The starting design is a 64-residue minibinder whose two helices, joined by a short loop, lie against a largely helical surface of a tail assembly chaperone from Paenibacillus. Structures and outcomes here all come from computation, and none is measured in an assay.

Target: MAKSNKLTMAKLNAVDSKNNQRKTIYVTSENYEVNVHTYFRESLMEDAVTEYIALVEELRTQTELDDVLIRGTLSLFNVLVMKKFTDLPFPKQMDLGSLISISRKFMDNGITNEVINSFPKEELDKLEQRFKAAQQQAAKVIAEMAVASVAQAQEISDAG

Starting binder: MTREERKREILEGLFARFAELEARIERLVAEVMEDPTFELNYELAGSVVDIFNVNKAIRIVEAS

Structure prediction before any mutation:
Amino acid sequence: MAKSNKLTMAKLNAVDSKNNQRKTIYVTSENYEVNVHTYFRESLMEDAVTEYIALVEELRTQTELDDVLIRGTLSLFNVLVMKKFTDLPFPKQMDLGSLISISRKFMDNGITNEVINSFPKEELDKLEQRFKAAQQQAAKVIAEMAVASVAQAQEISDAG
Amino acid sequence: MTREERKREILEGLFARFAELEARIERLVAEVMEDPTFELNYELAGSVVDIFNVNKAIRIVEAS
């Protein structure tokens, strides 16, 4: 009979090392090598959610919005996942426009599809669950922007 | 038909489209709050872009 199974620092480090699960995939017709995570650390998922919420909230500060900005911002979920869980190249500092631009490059070259389809479904399901609150927040931001448009249209109708 | 009558008919159509988009946005927000998905947010964003474009068209026609 086992006496005690006490968590030691050595056992903690051994448990933690199991989180370094990776595999290699090949993208584009040139077969460029990309290393992807096969286990999503909870802390990295939290970081991705936080970054996504911050990008969506940045929409509130825009004085003029267009289709590219709104749809581009909502499409950044996949690029943030790729940023956290792959070794794909990303510039060190990126503003919203730069993130949308690199997202389109990955999408247009089939890299987004190859990478996202390479992740284990179980890990993608965990991430989707964590993003639910962020998706609700995104809907609130977008709906509040529509409220401003309603007020403008009402003013025109009342004047007419 | 006078210019002002034609303008009024165009505006009536735009206001009807605006009301339709408003109702669609309300439905999509309720659906996201119940069961959020990326697809619902993408549809919501499209409807918001559409309502922005309708608002721009209203402003252009009113100013013409």

The binder's first helix and loop follow a long target helix, with Phe15 near the target's Ser157 at one end and Pro36 against its Lys132 at the other. The binder's second helix bridges that surface and the target's Leu65 to Leu74 stretch. Each design modifies the baseline, the best binder so far.

## Design 1: M33F/L44M

With M33F/L44M installed, the binder is predicted to be inferior. In the baseline, Met33 rests against the target's Gln136 and Lys140, and Leu44 against its Ala139 and Ile142. The variant has no reliable pose. Both swaps keep hydrophobic character, so shape may be the problem, but neither can be singled out.

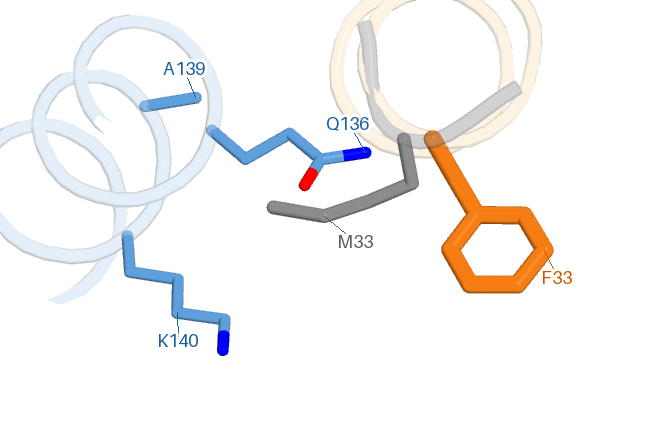
M33F laid onto the baseline pose, with the old side chain gray, the new one orange, and target residues Gln136, Ala139 and Lys140 blue. Here and below, any dashes link polar atoms that lie close in one sampled model; the discussion ignores those that don't recur across predictions.

## Design 2: F38Y

F38Y produces predicted binding equivalent to the baseline's. Phe38, on the second helix, only grazes the target's Leu74 and Gln135. Tyrosine adds a hydroxyl and a hydrogen bond to the target's Ser75, which may merely replace bonds to water.

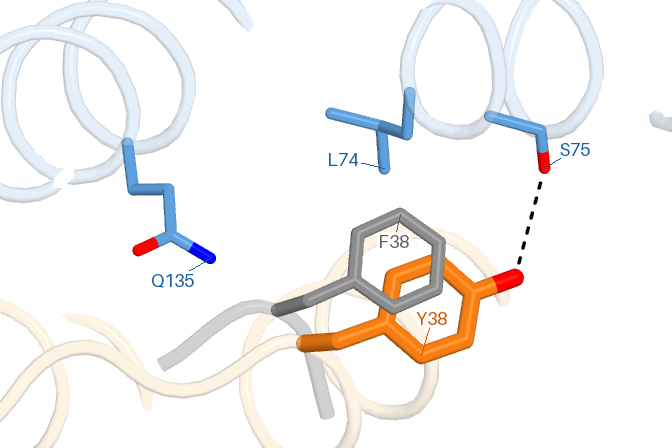
F38Y beside target residues Leu74, Ser75 and Gln135.

## Design 3: M33D/N41H

After M33D/N41H, the computed affinity is lower. Aspartate puts a charge where Met33 lay against the target, while histidine replaces Asn41, which hydrogen-bonds to the backbone of the target's Gln135. The complex becomes uncertain, and either change could be responsible.

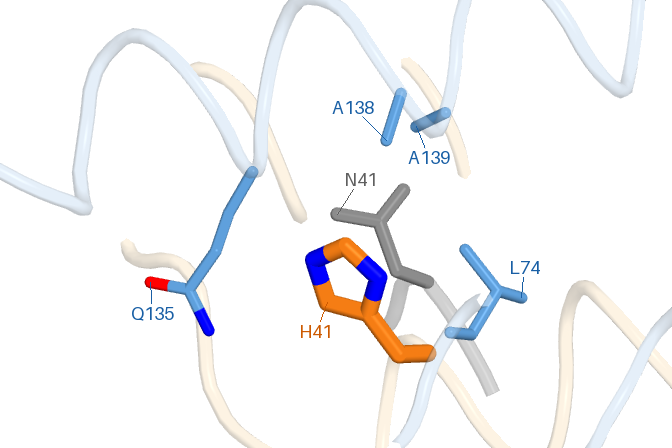
N41H with target residues Leu74, Gln135, Ala138 and Ala139.

## Design 4: A30P

According to the prediction, the A30P variant binds much like the baseline. Neither residue keeps steady contact with the target, but proline can bend a helix, and nearby contacts do shift. The binder's Ile25 and Val29 pick up the target's Ala146 and Ala143, while its Met33 loses both packing and a backbone hydrogen bond with the target's Gln136.

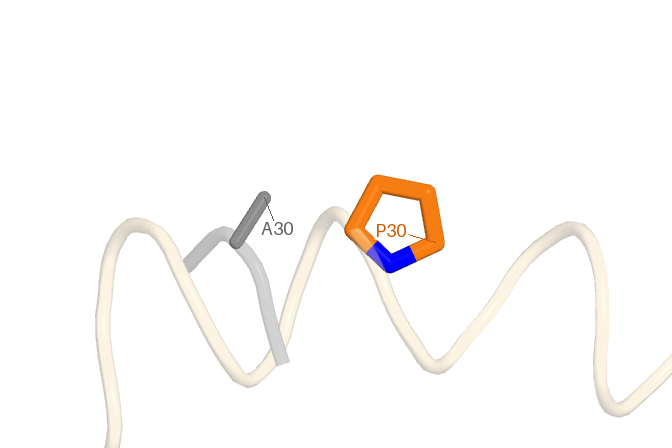
A30P, with no target residue near enough to draw.

## Design 5: M33D

M33D alone is likely a setback, so it can do harm without N41H. No dependable pose emerges. Although the target's Lys140 offers an opposite charge, short aspartate probably cannot replace methionine's nonpolar contact with that residue and Gln136.

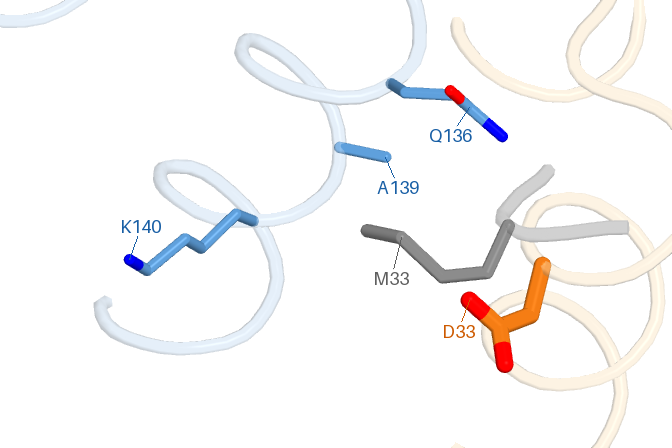
M33D facing target residues Gln136, Ala139 and Lys140.

## Design 6: L44F

With L44F installed, the modelled binder is a poorer one. Leu44, on the second helix, fits against the target's Ala139 and Ile142, but with phenylalanine the placement is uncertain. A broad, rigid ring may need more room than this hydrophobic patch offers.

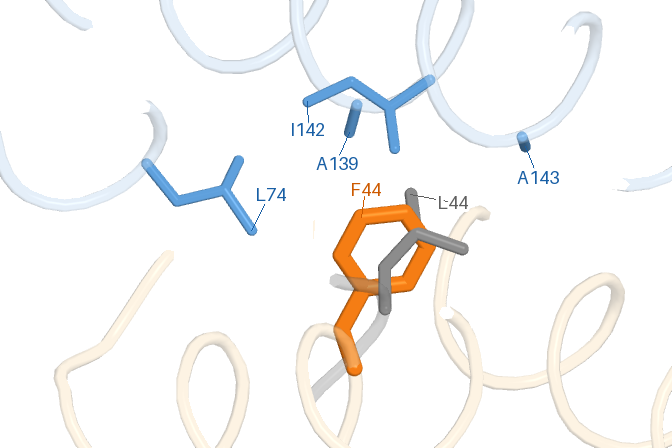
L44F among target residues Leu74, Ala139, Ile142 and Ala143.

## Design 7: N41W

N41W gives looser predicted binding than the baseline. Small Asn41 reaches the backbone of the target's Gln135, whereas the tryptophan variant finds no convincing pose. A residue this close to the target's main chain plausibly has little space for rings.

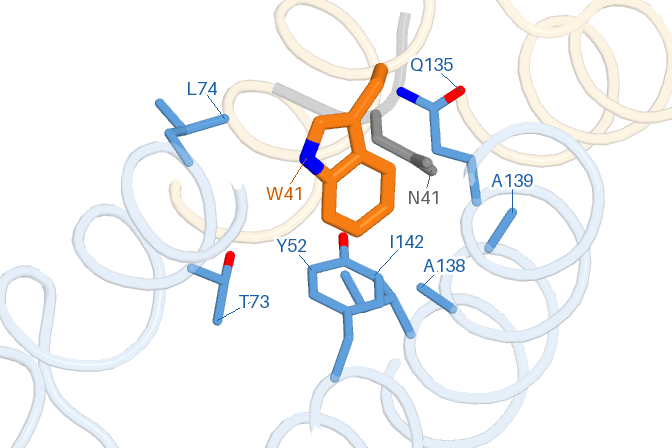
N41W surrounded by target residues including Leu74, Gln135, Ala138 and Ile142.

## Design 8: Y42H/R59I

After Y42H/R59I, the predicted affinity is about the same. Tyr42 leans on the target's Arg71, while His42 hydrogen-bonds to it through the binder's backbone. Near the second helix's end, Arg59 bonds to the target's Gln152 and contacts Ile156; Ile59 only brushes them. Either these contacts matter little or the changes offset each other.

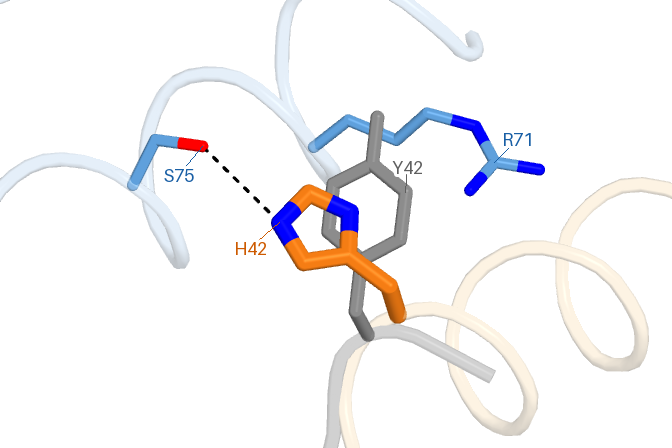
Y42H next to target residues Arg71 and Ser75.

## Design 9: Y42D/L44W

The prediction has the Y42D/L44W variant binding worse than the baseline, with no trustworthy pose. Aspartate could in principle pair with the target's Arg71, but tryptophan brings even more bulk than phenylalanine to the target's Ala139 and Ile142. That makes L44W a suspect, without clearing Y42D.

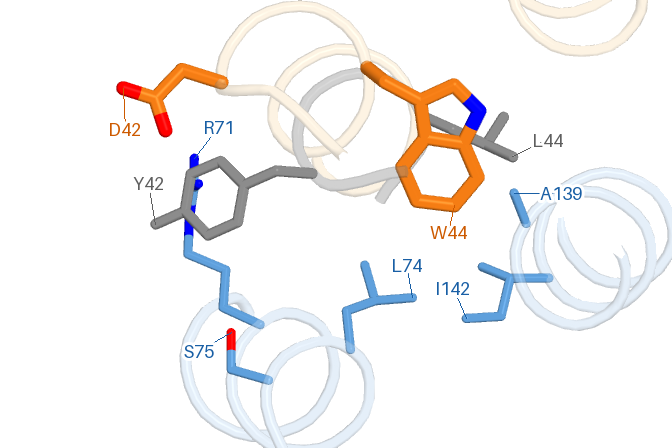
Y42D/L44W with target residues Arg71, Leu74, Ser75, Ala139 and Ile142.

## Design 10: V49Y/F52L

V49Y/F52L is likely a wash. Tyr49 keeps valine's contacts with the target's Asp67 and Ile70 and extends to Asp66. One helical turn along, Phe52 nestles against the target's Leu65, Met145 and Ser149, whereas the smaller Leu52 makes only glancing contact. A gain at one position may balance a loss at the other.

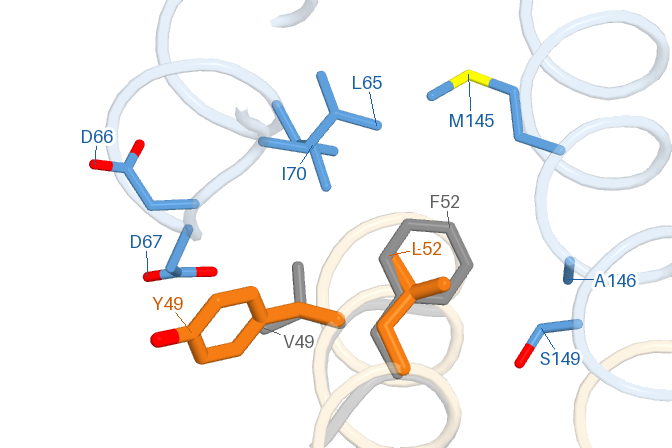
V49Y/F52L with target residues including Leu65, Asp66, Asp67, Ile70 and Met145.

## Design 11: V29F/A45Y

With V29F/A45Y installed, the binder is expected to be equivalent. Phe29 settles onto the target's Ala139, Lys140 and Ala143, where valine scarcely reaches. Tyr45 adds the target's Ile70 and Ile142 to alanine's contact with Leu74. Meanwhile the binder's Asn41 loses its hydrogen bond, which may offset the extra packing.

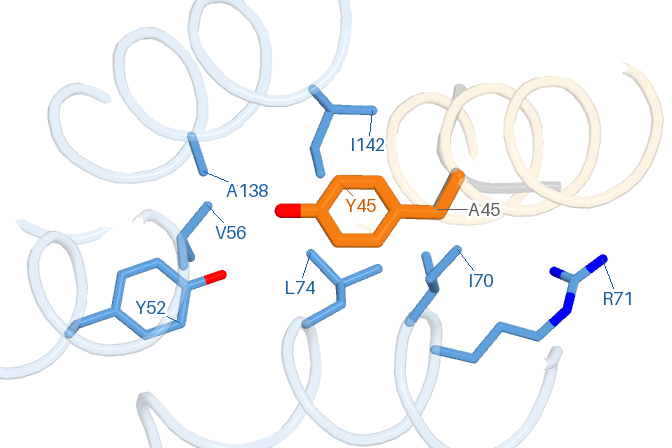
A45Y among target residues including Ile70, Leu74 and Ile142.

## Design 12: F52Y

Compared with the baseline, F52Y produces similar computed binding. The ring stays against the target's Leu65 and Met145, losing contact with Ser149 but gaining a hydrogen bond to Met145's backbone. That bond may just repay the cost of taking a hydroxyl out of water.

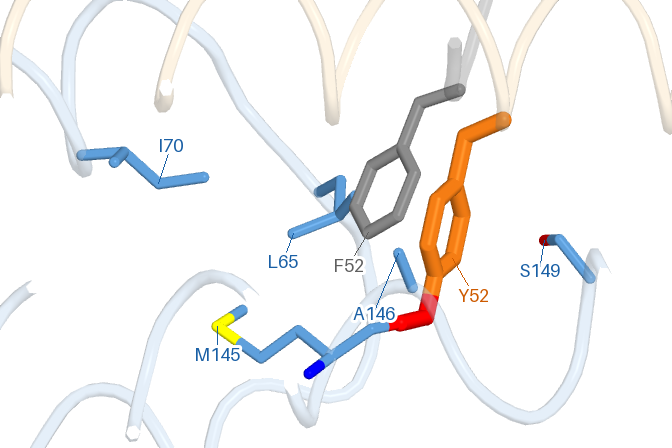
F52Y beside target residues including Leu65, Met145 and Ser149.

## Design 13: M33W

After M33W, the expected affinity is lower, and the binder's placement is unresolved. Both a small charged residue and a large aromatic now fare poorly here on their own. Methionine's slim, flexible, nonpolar chain seems particularly suited to lying along the target's Gln136 and Lys140.

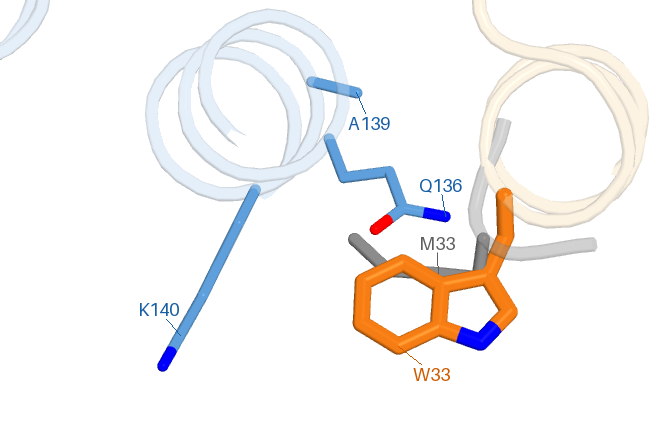
M33W facing target residues Gln136, Ala139 and Lys140.

## Design 14: P36N/E62L

According to the prediction, P36N/E62L binds less well than the baseline and lacks a credible pose. Pro36 sits in the loop against the target's Lys132, Gln135 and Gln136, while Glu62 touches its Ile156. Leucine should suit that hydrophobic neighbor, so losing proline's packing and rigidity is the likelier cause, though this pair cannot establish it.

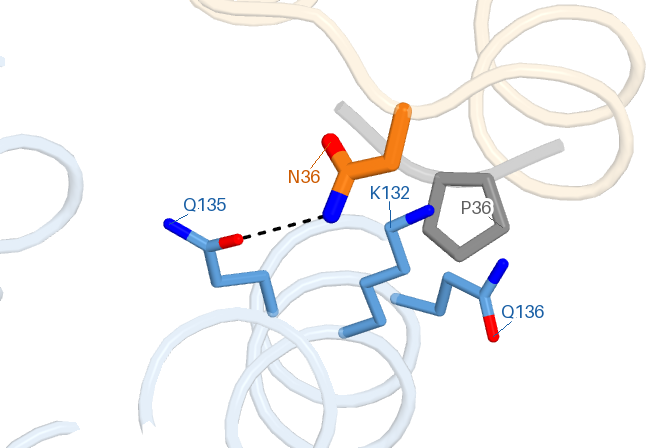
P36N beside target residues Lys132, Gln135 and Gln136.

## Design 15: V32Y

V32Y is likely a step backward. Val32, late in the first helix, sits on the target's Ala139, and the tyrosine variant cannot be placed with confidence. Alanine lets the helices approach closely, so a large ring may push them apart.

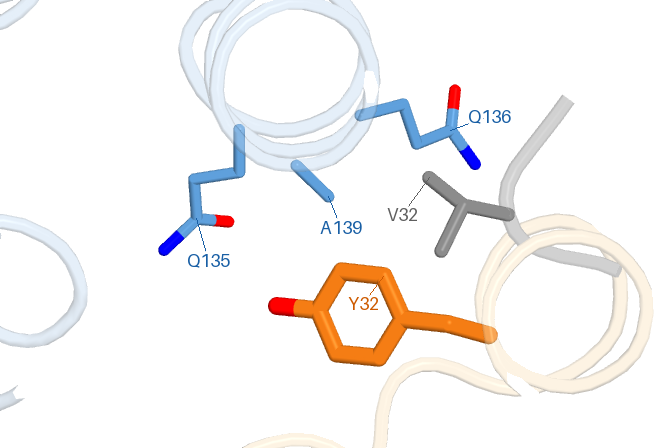
V32Y with target residues Gln135, Gln136 and Ala139.

## Design 16: Y42Q/V49I

With Y42Q/V49I installed, the binder is predicted to be superior. Gln42 keeps tyrosine's packing on the target's Arg71 and adds hydrogen bonds to it from both backbone and side chain, a natural role for a flexible amide. Ile49 offers slightly more hydrophobic surface to the same target residues, Asp67 and Ile70.

Elsewhere, the binder's Ile51 gains contact with the target's Ala146, and its Asn55 loses a bond to the target's Gln152. Neither change is tested alone, so the credit belongs to the pair. Both carry forward into the new baseline.

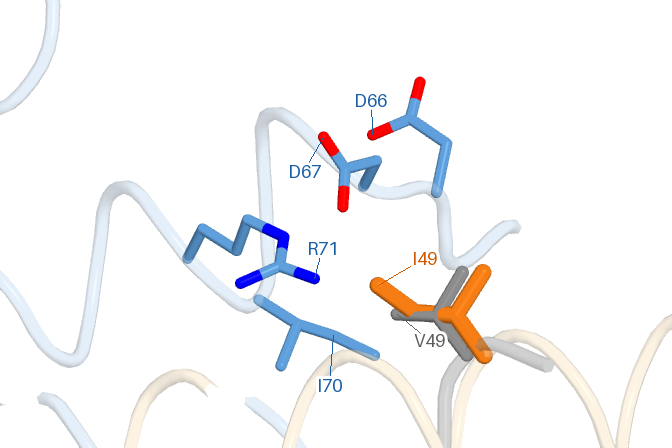
V49I with target residues Asp66, Asp67, Ile70 and Arg71.

## Design 17: I51V

I51V produces far tighter predicted binding than the new baseline. Both side chains rest on the target's Ala146, so the contacts do not explain the gain. Removing one carbon may let the second helix seat more closely. Val51 joins the baseline.

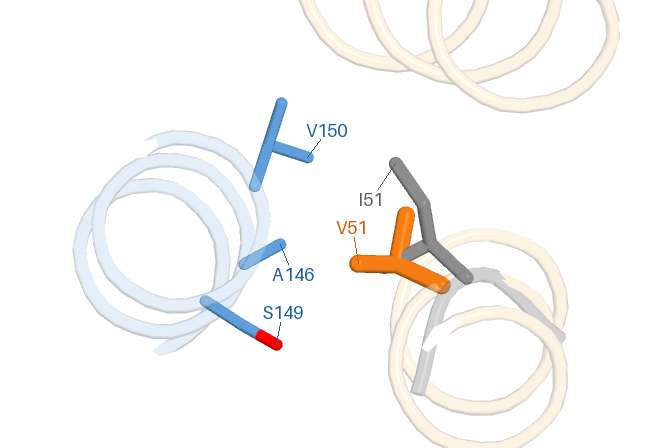
I51V beside target residues Ala146, Ser149 and Val150.

## Design 18: E22K/I25E

After E22K/I25E, the computed affinity is far lower, with no reliable pose. On the baseline's first helix, Glu22 lies against the target's Val150 and Ile25 against its Ala143. One change reverses a charge and the other puts a charge on a nonpolar patch. The latter looks costly, but their effects are not separated.

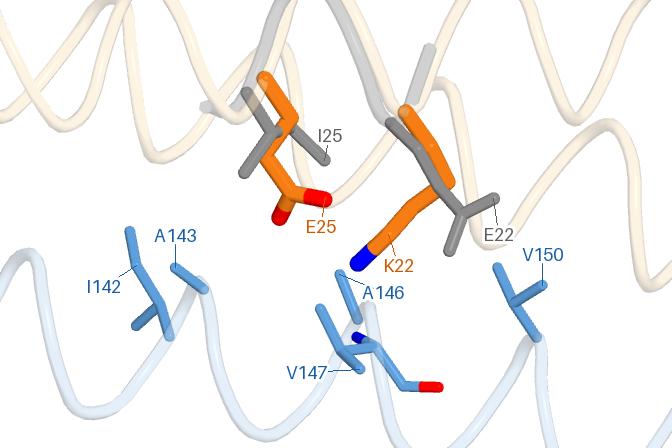
E22K/I25E laid onto the baseline pose, with target residues including Ala143, Ala146 and Val150.

## What the predictions favor

The best binder overall is design 17, carrying Y42Q/V49I/I51V. It has a confidently modelled interface and is predicted to bind far better than the start.

Final binder: MTREERKREILEGLFARFAELEARIERLVAEVMEDPTFELNQELAGSVIDVFNVNKAIRIVEAS

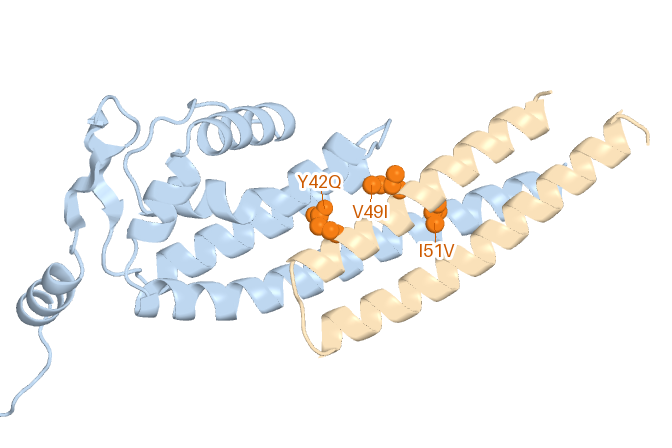
The final complex, with the target pale blue, the binder pale orange and the changed side chains as orange spheres.

The predictions favor modestly sized nonpolar side chains along the target's alanine-rich helix: the binder's Ile25 on Ala143, Val32 and Leu44 around Ala139, and Val48 and Val51 on Ala146. Flexible Met33 and the loop's Pro36 cover the region around the target's Gln136. The binder's Phe15 and Phe18 supply aromatic packing near the target's Ala153, while Phe52, or equally tyrosine, meets its Leu65 and Met145.

Polar contacts come from amides. The binder's Asn41 bonds to the target's Gln135 backbone, Asn55 to its Ser149, and Gln42, favored together with Ile49, to its Arg71.

The predictions argue against large rings at binder positions 32, 33, 41 and 44 and against aspartate at 33. Less certainly, they discourage a charge at 25 or replacing Pro36. Extra aromatic contact at 29, 45 and 49 brings no net gain in the combinations tried, so this target appears to reward close fit more than added bulk.